An arginine, the last of three strung along one helix, marks this site on a potassium channel family protein from Nonomuraea. Beside that positively charged stretch lies a patch of valines and leucines, bordered by acidic side chains. The binder was a 91-residue minibinder.

The target sequence, which may be one domain of the protein, was: MVLGLGSFGVSAALSLAEYGLNVLGVDRNREIVHALAGRLDRLAVADSTDLDALRGLGVGEAQRALVAIAQDVVTSVLTTSLLAELGVPEIWARAETVRHGRILERVGAHHVVLPRHGIEVTLMGLHHVAPSQRRV

The starting binder was: GEVEYEIKLRFSFKGDGGKEVEVKIKLRKDKKSTEKEIEKAEEKLIEEAKKLKDPKKNIRRVRRLIRVLRLIADELLNLGINPEEEPKKKN

A model of the two together, with the target as the first chain:
Amino acid sequence: MVLGLGSFGVSAALSLAEYGLNVLGVDRNREIVHALAGRLDRLAVADSTDLDALRGLGVGEAQRALVAIAQDVVTSVLTTSLLAELGVPEIWARAETVRHGRILERVGAHHVVLPRHGIEVTLMGLHHVAPSQRRV
Amino acid sequence: GEVEYEIKLRFSFKGDGGKEVEVKIKLRKDKKSTEKEIEKAEEKLIEEAKKLKDPKKNIRRVRRLIRVLRLIADELLNLGINPEEEPKKKN
Repeated sequence: MVLGLGSFGVSAALSLAEYGLNVLGVDRNREIVHALAGRLDRLAVADSTDLDALRGLGVGEAQRALVAIAQDVVTSVLTTSLLAELGVPEIWARAETVRHGRILERVGAHHVVLPRHGIEVTLMGLHHVAPSQRRV
Repeated sequence: GEVEYEIKLRFSFKGDGGKEVEVKIKLRKDKKSTEKEIEKAEEKLIEEAKKLKDPKKNIRRVRRLIRVLRLIADELLNLGINPEEEPKKKN
């Protein structure tokens, strides 16, 4: 599951889908989701800061989630905290800064991604752990 | 004090037509002033939630948000180590 379909989130979701994984892409902006129709097989319009919306997406059964919300620290941290509360086993979160990353770790992110250190390494890590366990 | 950071967010209430409220929180090095700013935001959001037909879900959502805002403020103000000196506006 990829939450936030900005440029990083879209790139991650498309790469994982090209690898053959069953990826659900999620964004609160209906227009962003509509623009990606036909490029991703599974898309949803949802507010990731709404616990009931996350449950409705099947997050409680998800093996992995990527929080790719880059420019809204509050939304990023709140979404990550809710995924942790729902018991997602492996939470990846993009951070804008080291401080942002520390906050994400404090609320339950298992892996924090910094843009400068390893966008490619992060995607490889997601590919490496992914095949059968990434099904939603 | 000086404003070190400003958090700007729009909180979306659930139910009753999906009302949104914009909140700005100015973080200062003075912890008491910062805590008062966060408390003010909490009171405003809870007051708005109580105007709704079924406020309990939205009050829980507000309290989750406030817990996150306190964590962010603690990290930004208590660590004091940031190569970038300019305040950040985030929402």

Every structure and every effect on binding described here was computed, and none was measured.

The arginine was the target's R106, accompanied by R99, R102 and I103. The hydrophobic patch took in V73, V74, V77, L78 and L82, with D47, D50, D52 and E85 among the acids around it. All mutations were in the binder, and each round was built on, and compared with, the best design so far.

Round 1 made T34A and K36S in the binder's first helix. What the old residues touched was unknown, because the starting design could not be placed reliably on the target. The modelled interaction got stronger, and both mutations were kept. Neither A34 nor S36 made lasting contact with the target, so the contacts do not explain the gain. Alanine suits a helix better than threonine and may have steadied the fold, but the two effects could not be separated.

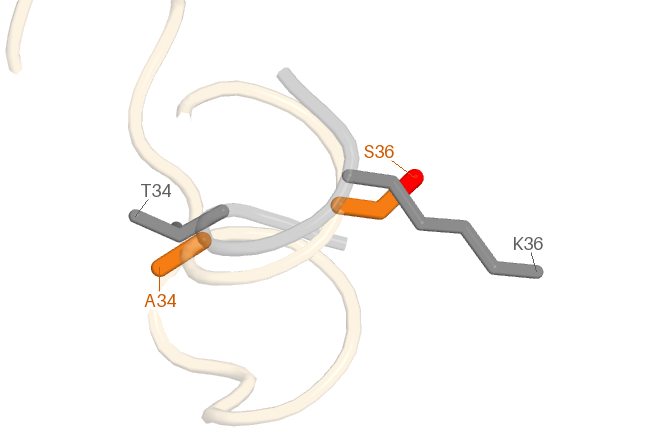
T34A and K36S, with no target residue close enough to draw; close-ups show old side chains in gray, new ones in orange and target residues in blue. Each close-up shows one of several predicted models, with close polar atoms joined by dashes; only those that persist from model to model count as bonds in the text.

Round 2 tried E75R in the second helix. The glutamate had lain against the target's R99, R102 and I103, forming salt bridges with R102 and R106. The result was a predicted loss, and the binder no longer had a well-defined position. The likely cause was that a positive charge now faced the arginine cluster, trading attraction for repulsion.

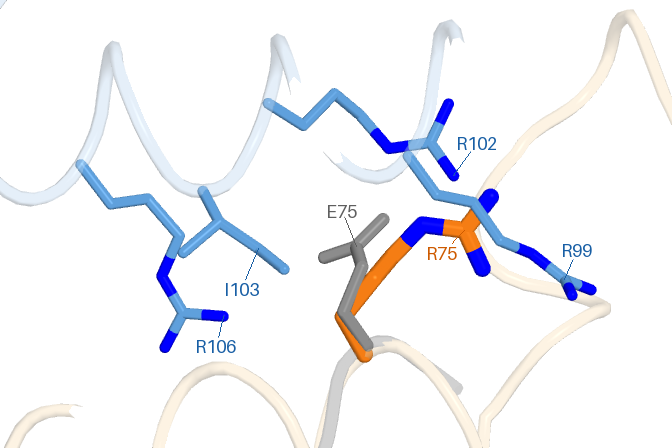
E75R laid onto the earlier design's pose, with target R99, R102, I103 and R106.

L71H and I81N came together in round 3. L71, in the second helix, had grazed the target's I103, R106 and V107, while I81, in a loop, had just reached R106. The pair was predicted to destabilize the complex, and the docking became uncertain. Both mutations made a hydrophobic side chain polar, which may have disturbed the edge of the interface or the binder's own packing.

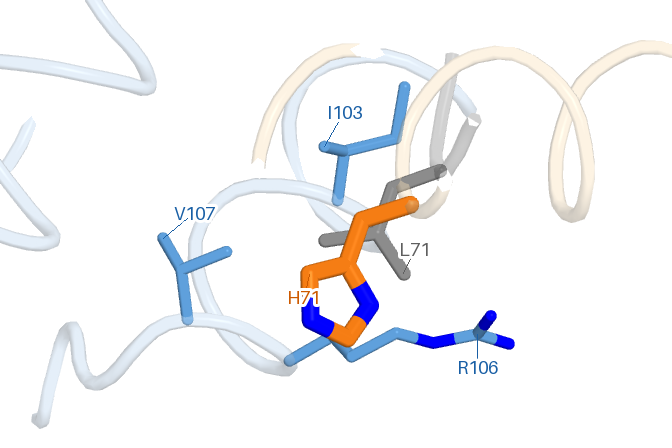
L71H with target I103, R106 and V107.

Round 4 combined K14N with L71N. The loop residue K14 had formed salt bridges with the target's D47 and D50 and rested against D50, and L71 had its light contacts with I103, R106 and V107. The modelled interaction got much weaker, with no dependable binding geometry. Asparagine supplies neither lysine's charge nor leucine's nonpolar surface, and either absence could have mattered.

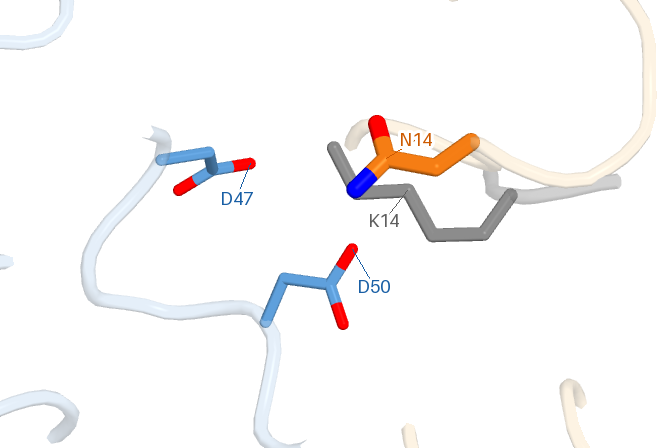
K14N laid onto the earlier design's pose, with target D47 and D50.

In round 5, I81V shortened the loop residue that had brushed the target's R106. Predicted binding was essentially unchanged, and the mutation was not kept. The valine had no persistent contact with the target, suggesting that the touch on R106 had been worth little.

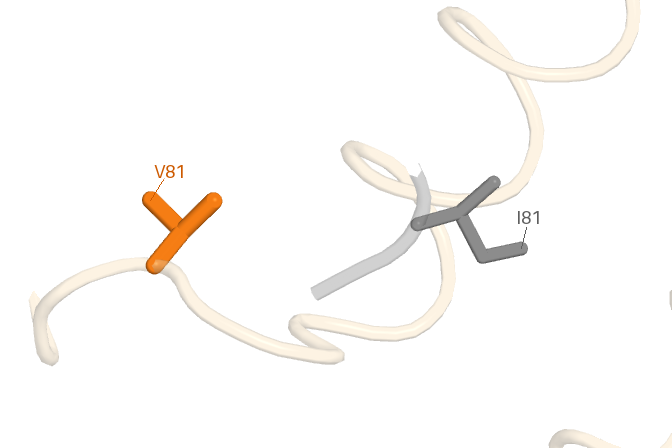
I81V, with the old binder laid onto the new pose and no target residue near enough to show.

Round 6 introduced R64F in the second helix, where the arginine had leaned on the target's L82 and formed a salt bridge with E85. A large predicted loss followed, and the model could not settle on a placement. Arginine can lay its aliphatic stem along a leucine while its tip pairs with a carboxylate. Phenylalanine offers only the nonpolar half of that arrangement, in a more rigid shape.

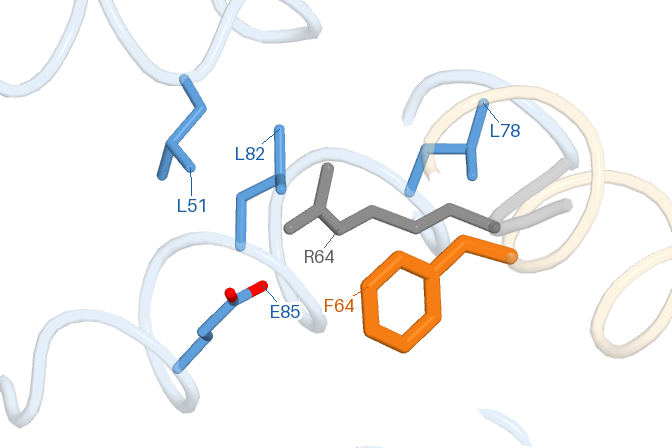
R64F with target L51, L78, L82 and E85.

Round 7 paired S12H with K14P. S12, on the first strand, had made no regular contact with the target, whereas K14 had bridged to D47 and D50. The modelled interaction weakened and the binder's position became unclear. Proline removes the charge and constrains the loop backbone, a plausible cause, although the histidine may have contributed.

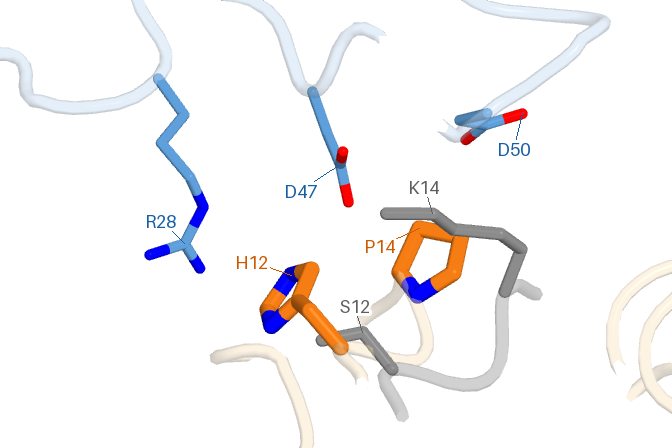
K14P and S12H with target R28, D47 and D50.

Round 8 tested L9F and L65F. L9, on the first strand, had sat against the target's V74, and L65, in the second helix, had skimmed V74 and L78. There was no appreciable predicted change, so both leucines stayed. F9 still met V74, and F65 pressed more fully against V74 and L78. The hydrophobic patch apparently had room for the rings, but the added contact brought no net benefit.

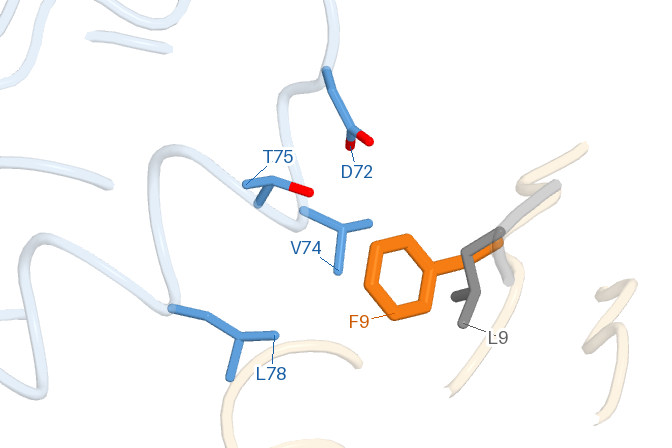
L9F with target D72, V74, T75 and L78.

L9I and K14E made up round 9, altering the leucine on the target's V74 and the lysine paired with D47 and D50. They were predicted to destabilize the complex severely, and no trustworthy arrangement emerged. A glutamate facing aspartates would be expected to repel them, though the branched isoleucine could also have fitted poorly. Every variant lacking K14 had fared worse, but each had carried a second mutation.

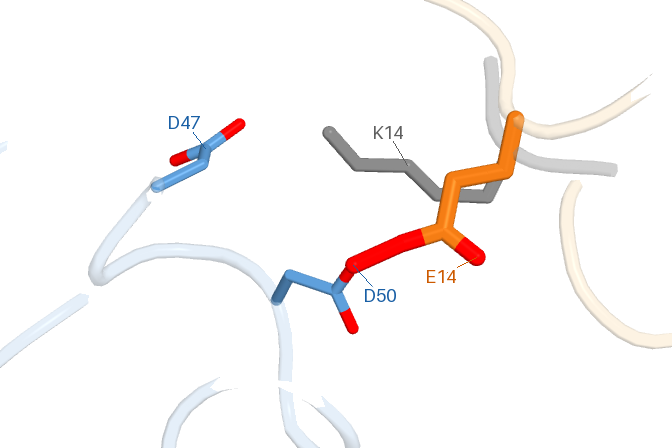
K14E with target D47 and D50.

Round 10 made R64Y, replacing the arginine that had engaged the target's L82 and E85. The modelled interaction became far weaker, and the binder could not be docked with confidence. Tyrosine's hydroxyl can donate a hydrogen bond, but it apparently could not stand in for a salt bridge. Both aromatic replacements thus pointed to a need for positive charge, flexible reach, or both.

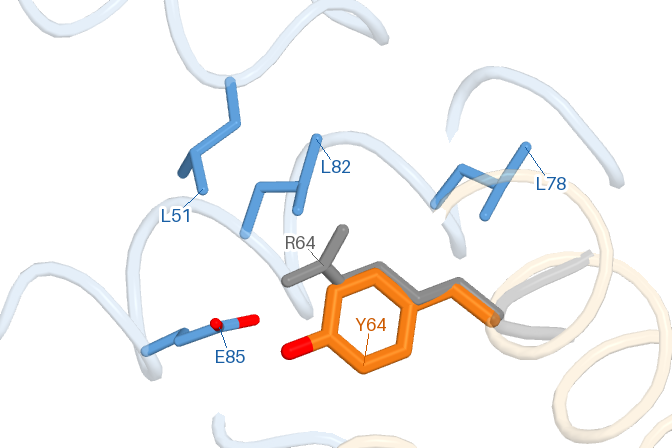
R64Y laid onto the earlier design's pose, with target L51, L78, L82 and E85.

In round 11 the mutation was L76Y, at a second-helix position where leucine had only just reached the target's R99. This gave a large predicted gain and became the best design so far. Y76 lay against both R99 and I103. A tyrosine ring probably suited this spot because its flat face can cover an arginine side chain and a neighbouring hydrophobic one. The gain came even though the binder's Y5 lost a hydrogen bond to R99 and its K14 lost the salt bridge to D50.

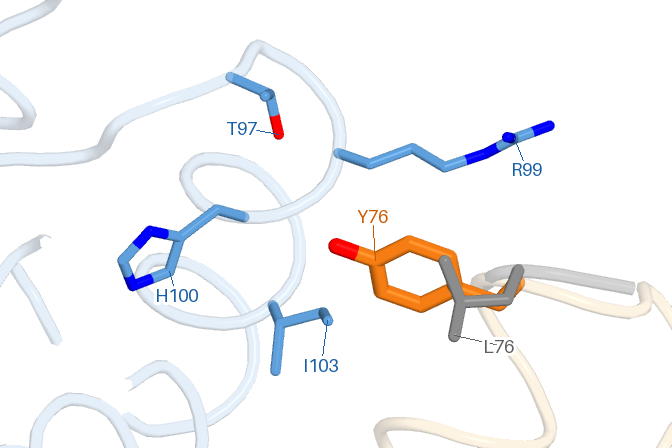
L76Y with target T97, R99, H100 and I103.

Round 12 brought L9Y and F13L to the first strand. L9 had rested on the target's V74, and F13 had made no consistent contact. The combination was predicted to stabilize the complex, and both mutations were carried forward. Y9 spread across V74, T75 and L78, while L13 remained uninvolved with the target. The broader coverage was a plausible source of the gain, with tyrosine's polar tip perhaps suiting the patch's rim better than phenylalanine had. An indirect effect of F13L could not be excluded.

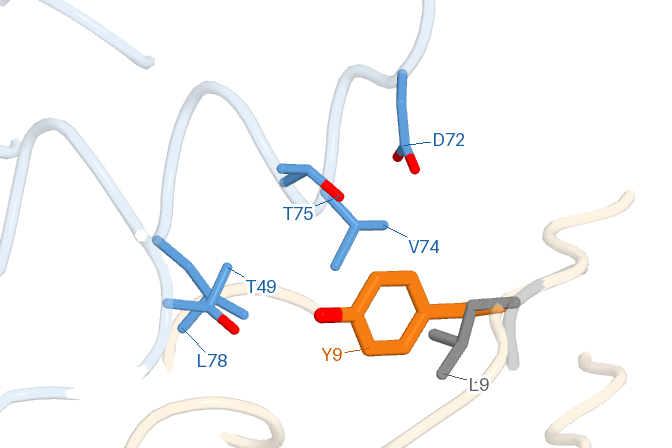
L9Y with target T49, D72, V74, T75 and L78.

Round 13 made D74E, lengthening a second-helix acid that had formed a salt bridge with the target's R106. The modelled interaction held about level, and the aspartate was retained. E74 kept the bridge, although the binder's Y9 slipped off L78 and its Y76 off I103. Either acid seemed able to serve the arginine.

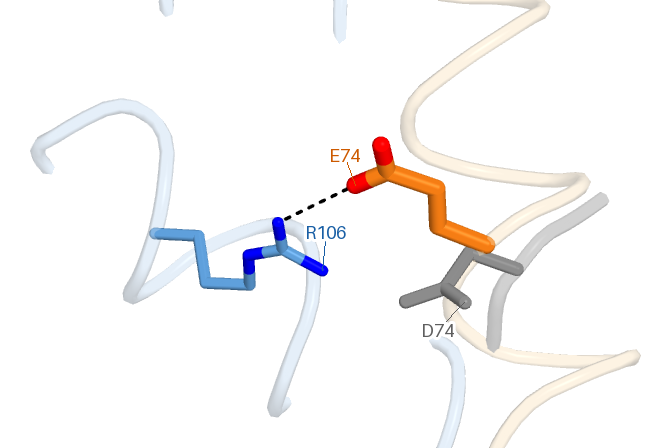
D74E with target R106.

Round 14 changed two loop residues through E85D and P87E. Neither the binder's E85 nor its P87 had engaged the target in any sustained way. The prediction hardly moved, and the pair was set aside. The new residues were equally detached, and a fresh contact between the binder's Y9 and the target's D72 made no evident difference.

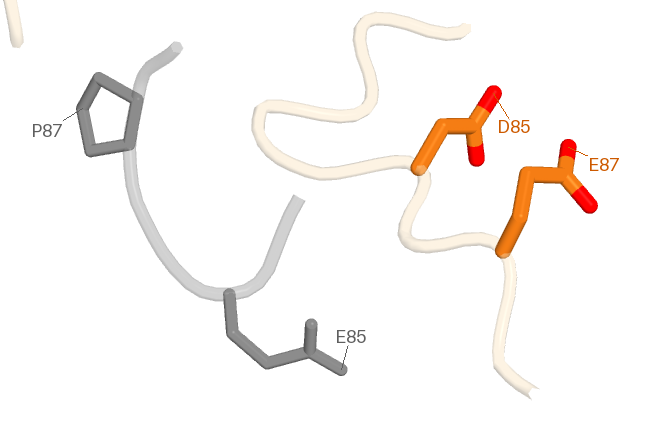
E85D and P87E, with the old binder laid onto the new pose and no target residue within drawing range.

K8S and E22K, on the first and second strands, followed in round 15. Neither original residue had a stable partner on the target. Predicted binding stayed much the same, and neither mutation was adopted. S8 and K22 found no partners either, which probably explains why these changes of charge mattered so little.

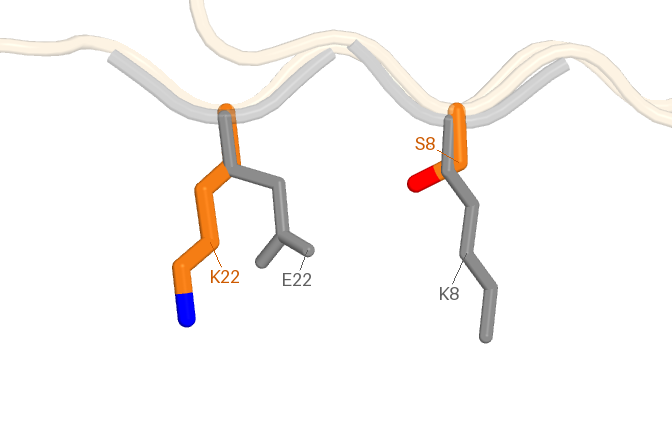
K8S and E22K, with no target residue close enough to appear.

Round 16 put R61S and L69W into the second helix. R61 had brushed the target's D47 and T49, and L69 had lightly touched V74. The outcome was a predicted loss. S61 no longer held any contact, while W69 and the binder's V68 both settled against V74. Meanwhile the binder's Y9 lost L78 and its I72 lost I103. The bulky tryptophan may have shifted the interface at its neighbours' expense, or the positive charge near D47 may have been missed.

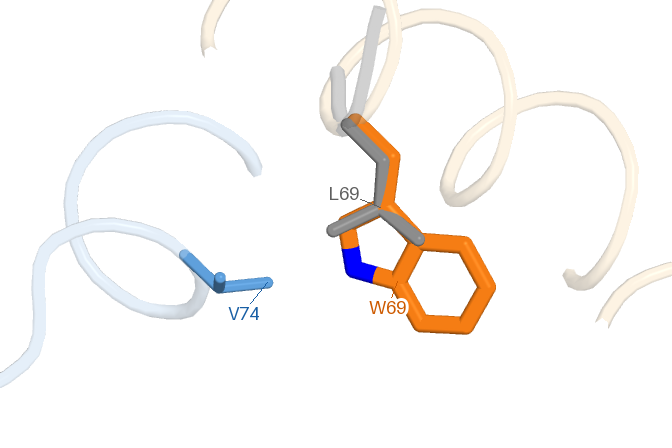
L69W with target V74.

Round 17 tried V68I, at a second-helix position nestled against the target's V77 and L78. The modelled interaction got neither noticeably stronger nor weaker, and valine stayed. I68 met the same target residues, and the binder's R64 gained contact with L78 as its Y9 lost it. The extra carbon seemed to redistribute the packing without improving it.

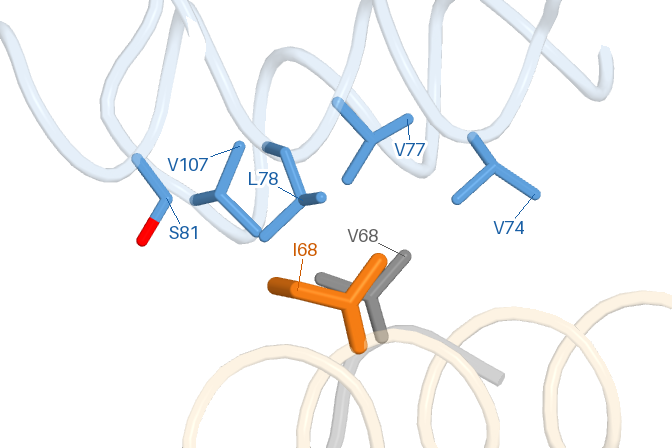
V68I with target V74, V77, L78, S81 and V107.

Round 18 combined V3K, in a loop near the binder's N-terminus, with E35Q in the first helix. Neither old residue had kept in touch with the target. The pair proved roughly neutral in the prediction and was not kept. K3 and Q35 also lacked enduring contacts, as expected for positions outside the interface.

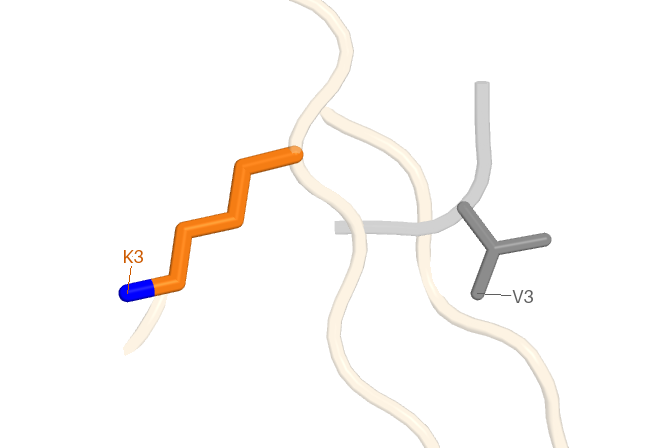
V3K, with the old binder laid onto the new pose and no target residue near enough to draw.

The best design overall was the one from round 12, carrying L9Y, F13L, T34A, K36S and L76Y. Its modelled interaction was far stronger than that of the start, and its interface was predicted with confidence.

Its sequence was: GEVEYEIKYRFSLKGDGGKEVEVKIKLRKDKKSAESEIEKAEEKLIEEAKKLKDPKKNIRRVRRLIRVLRLIADEYLNLGINPEEEPKKKN

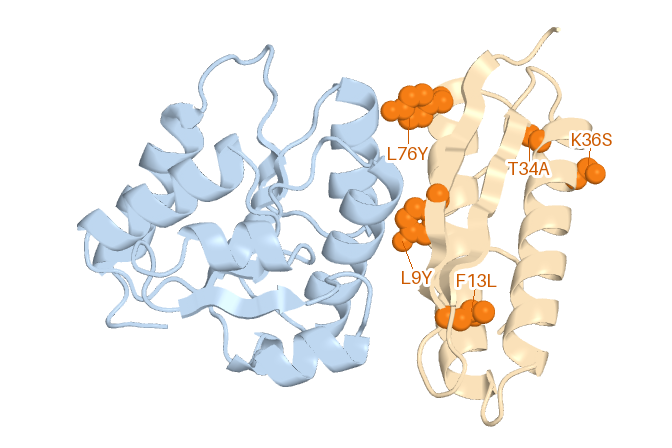
The whole final complex, with the target in pale blue, the binder in pale orange and the side chains that differ from the start as orange spheres.

The predictions favored a binder whose second helix matched each part of the site in turn. The target's arginines called for acids, with binder E75 bridging to R102 and R106 and either aspartate or glutamate at position 74 meeting R106. Beside them, a tyrosine at binder position 76 covered R99 and I103, the clearest predicted gain from a single mutation. The hydrophobic centre took medium-sized aliphatic side chains, with binder valine or isoleucine at 68 on V77 and L78, and I72 on V73, V74 and I103. From the first strand, binder Y9 extended that cover over V74, T75 and L78. The acidic border was met by long, positive side chains: binder R64 with target E85, K14 with D47 and K57 with D52, the last never tested by mutation.

The predictions argued against a positive charge at binder position 75 and against aromatic rings at 64. Less firmly, since these changes came in pairs, they disfavored giving up K14, making L71 polar, or combining a tryptophan at 69 with the loss of R61.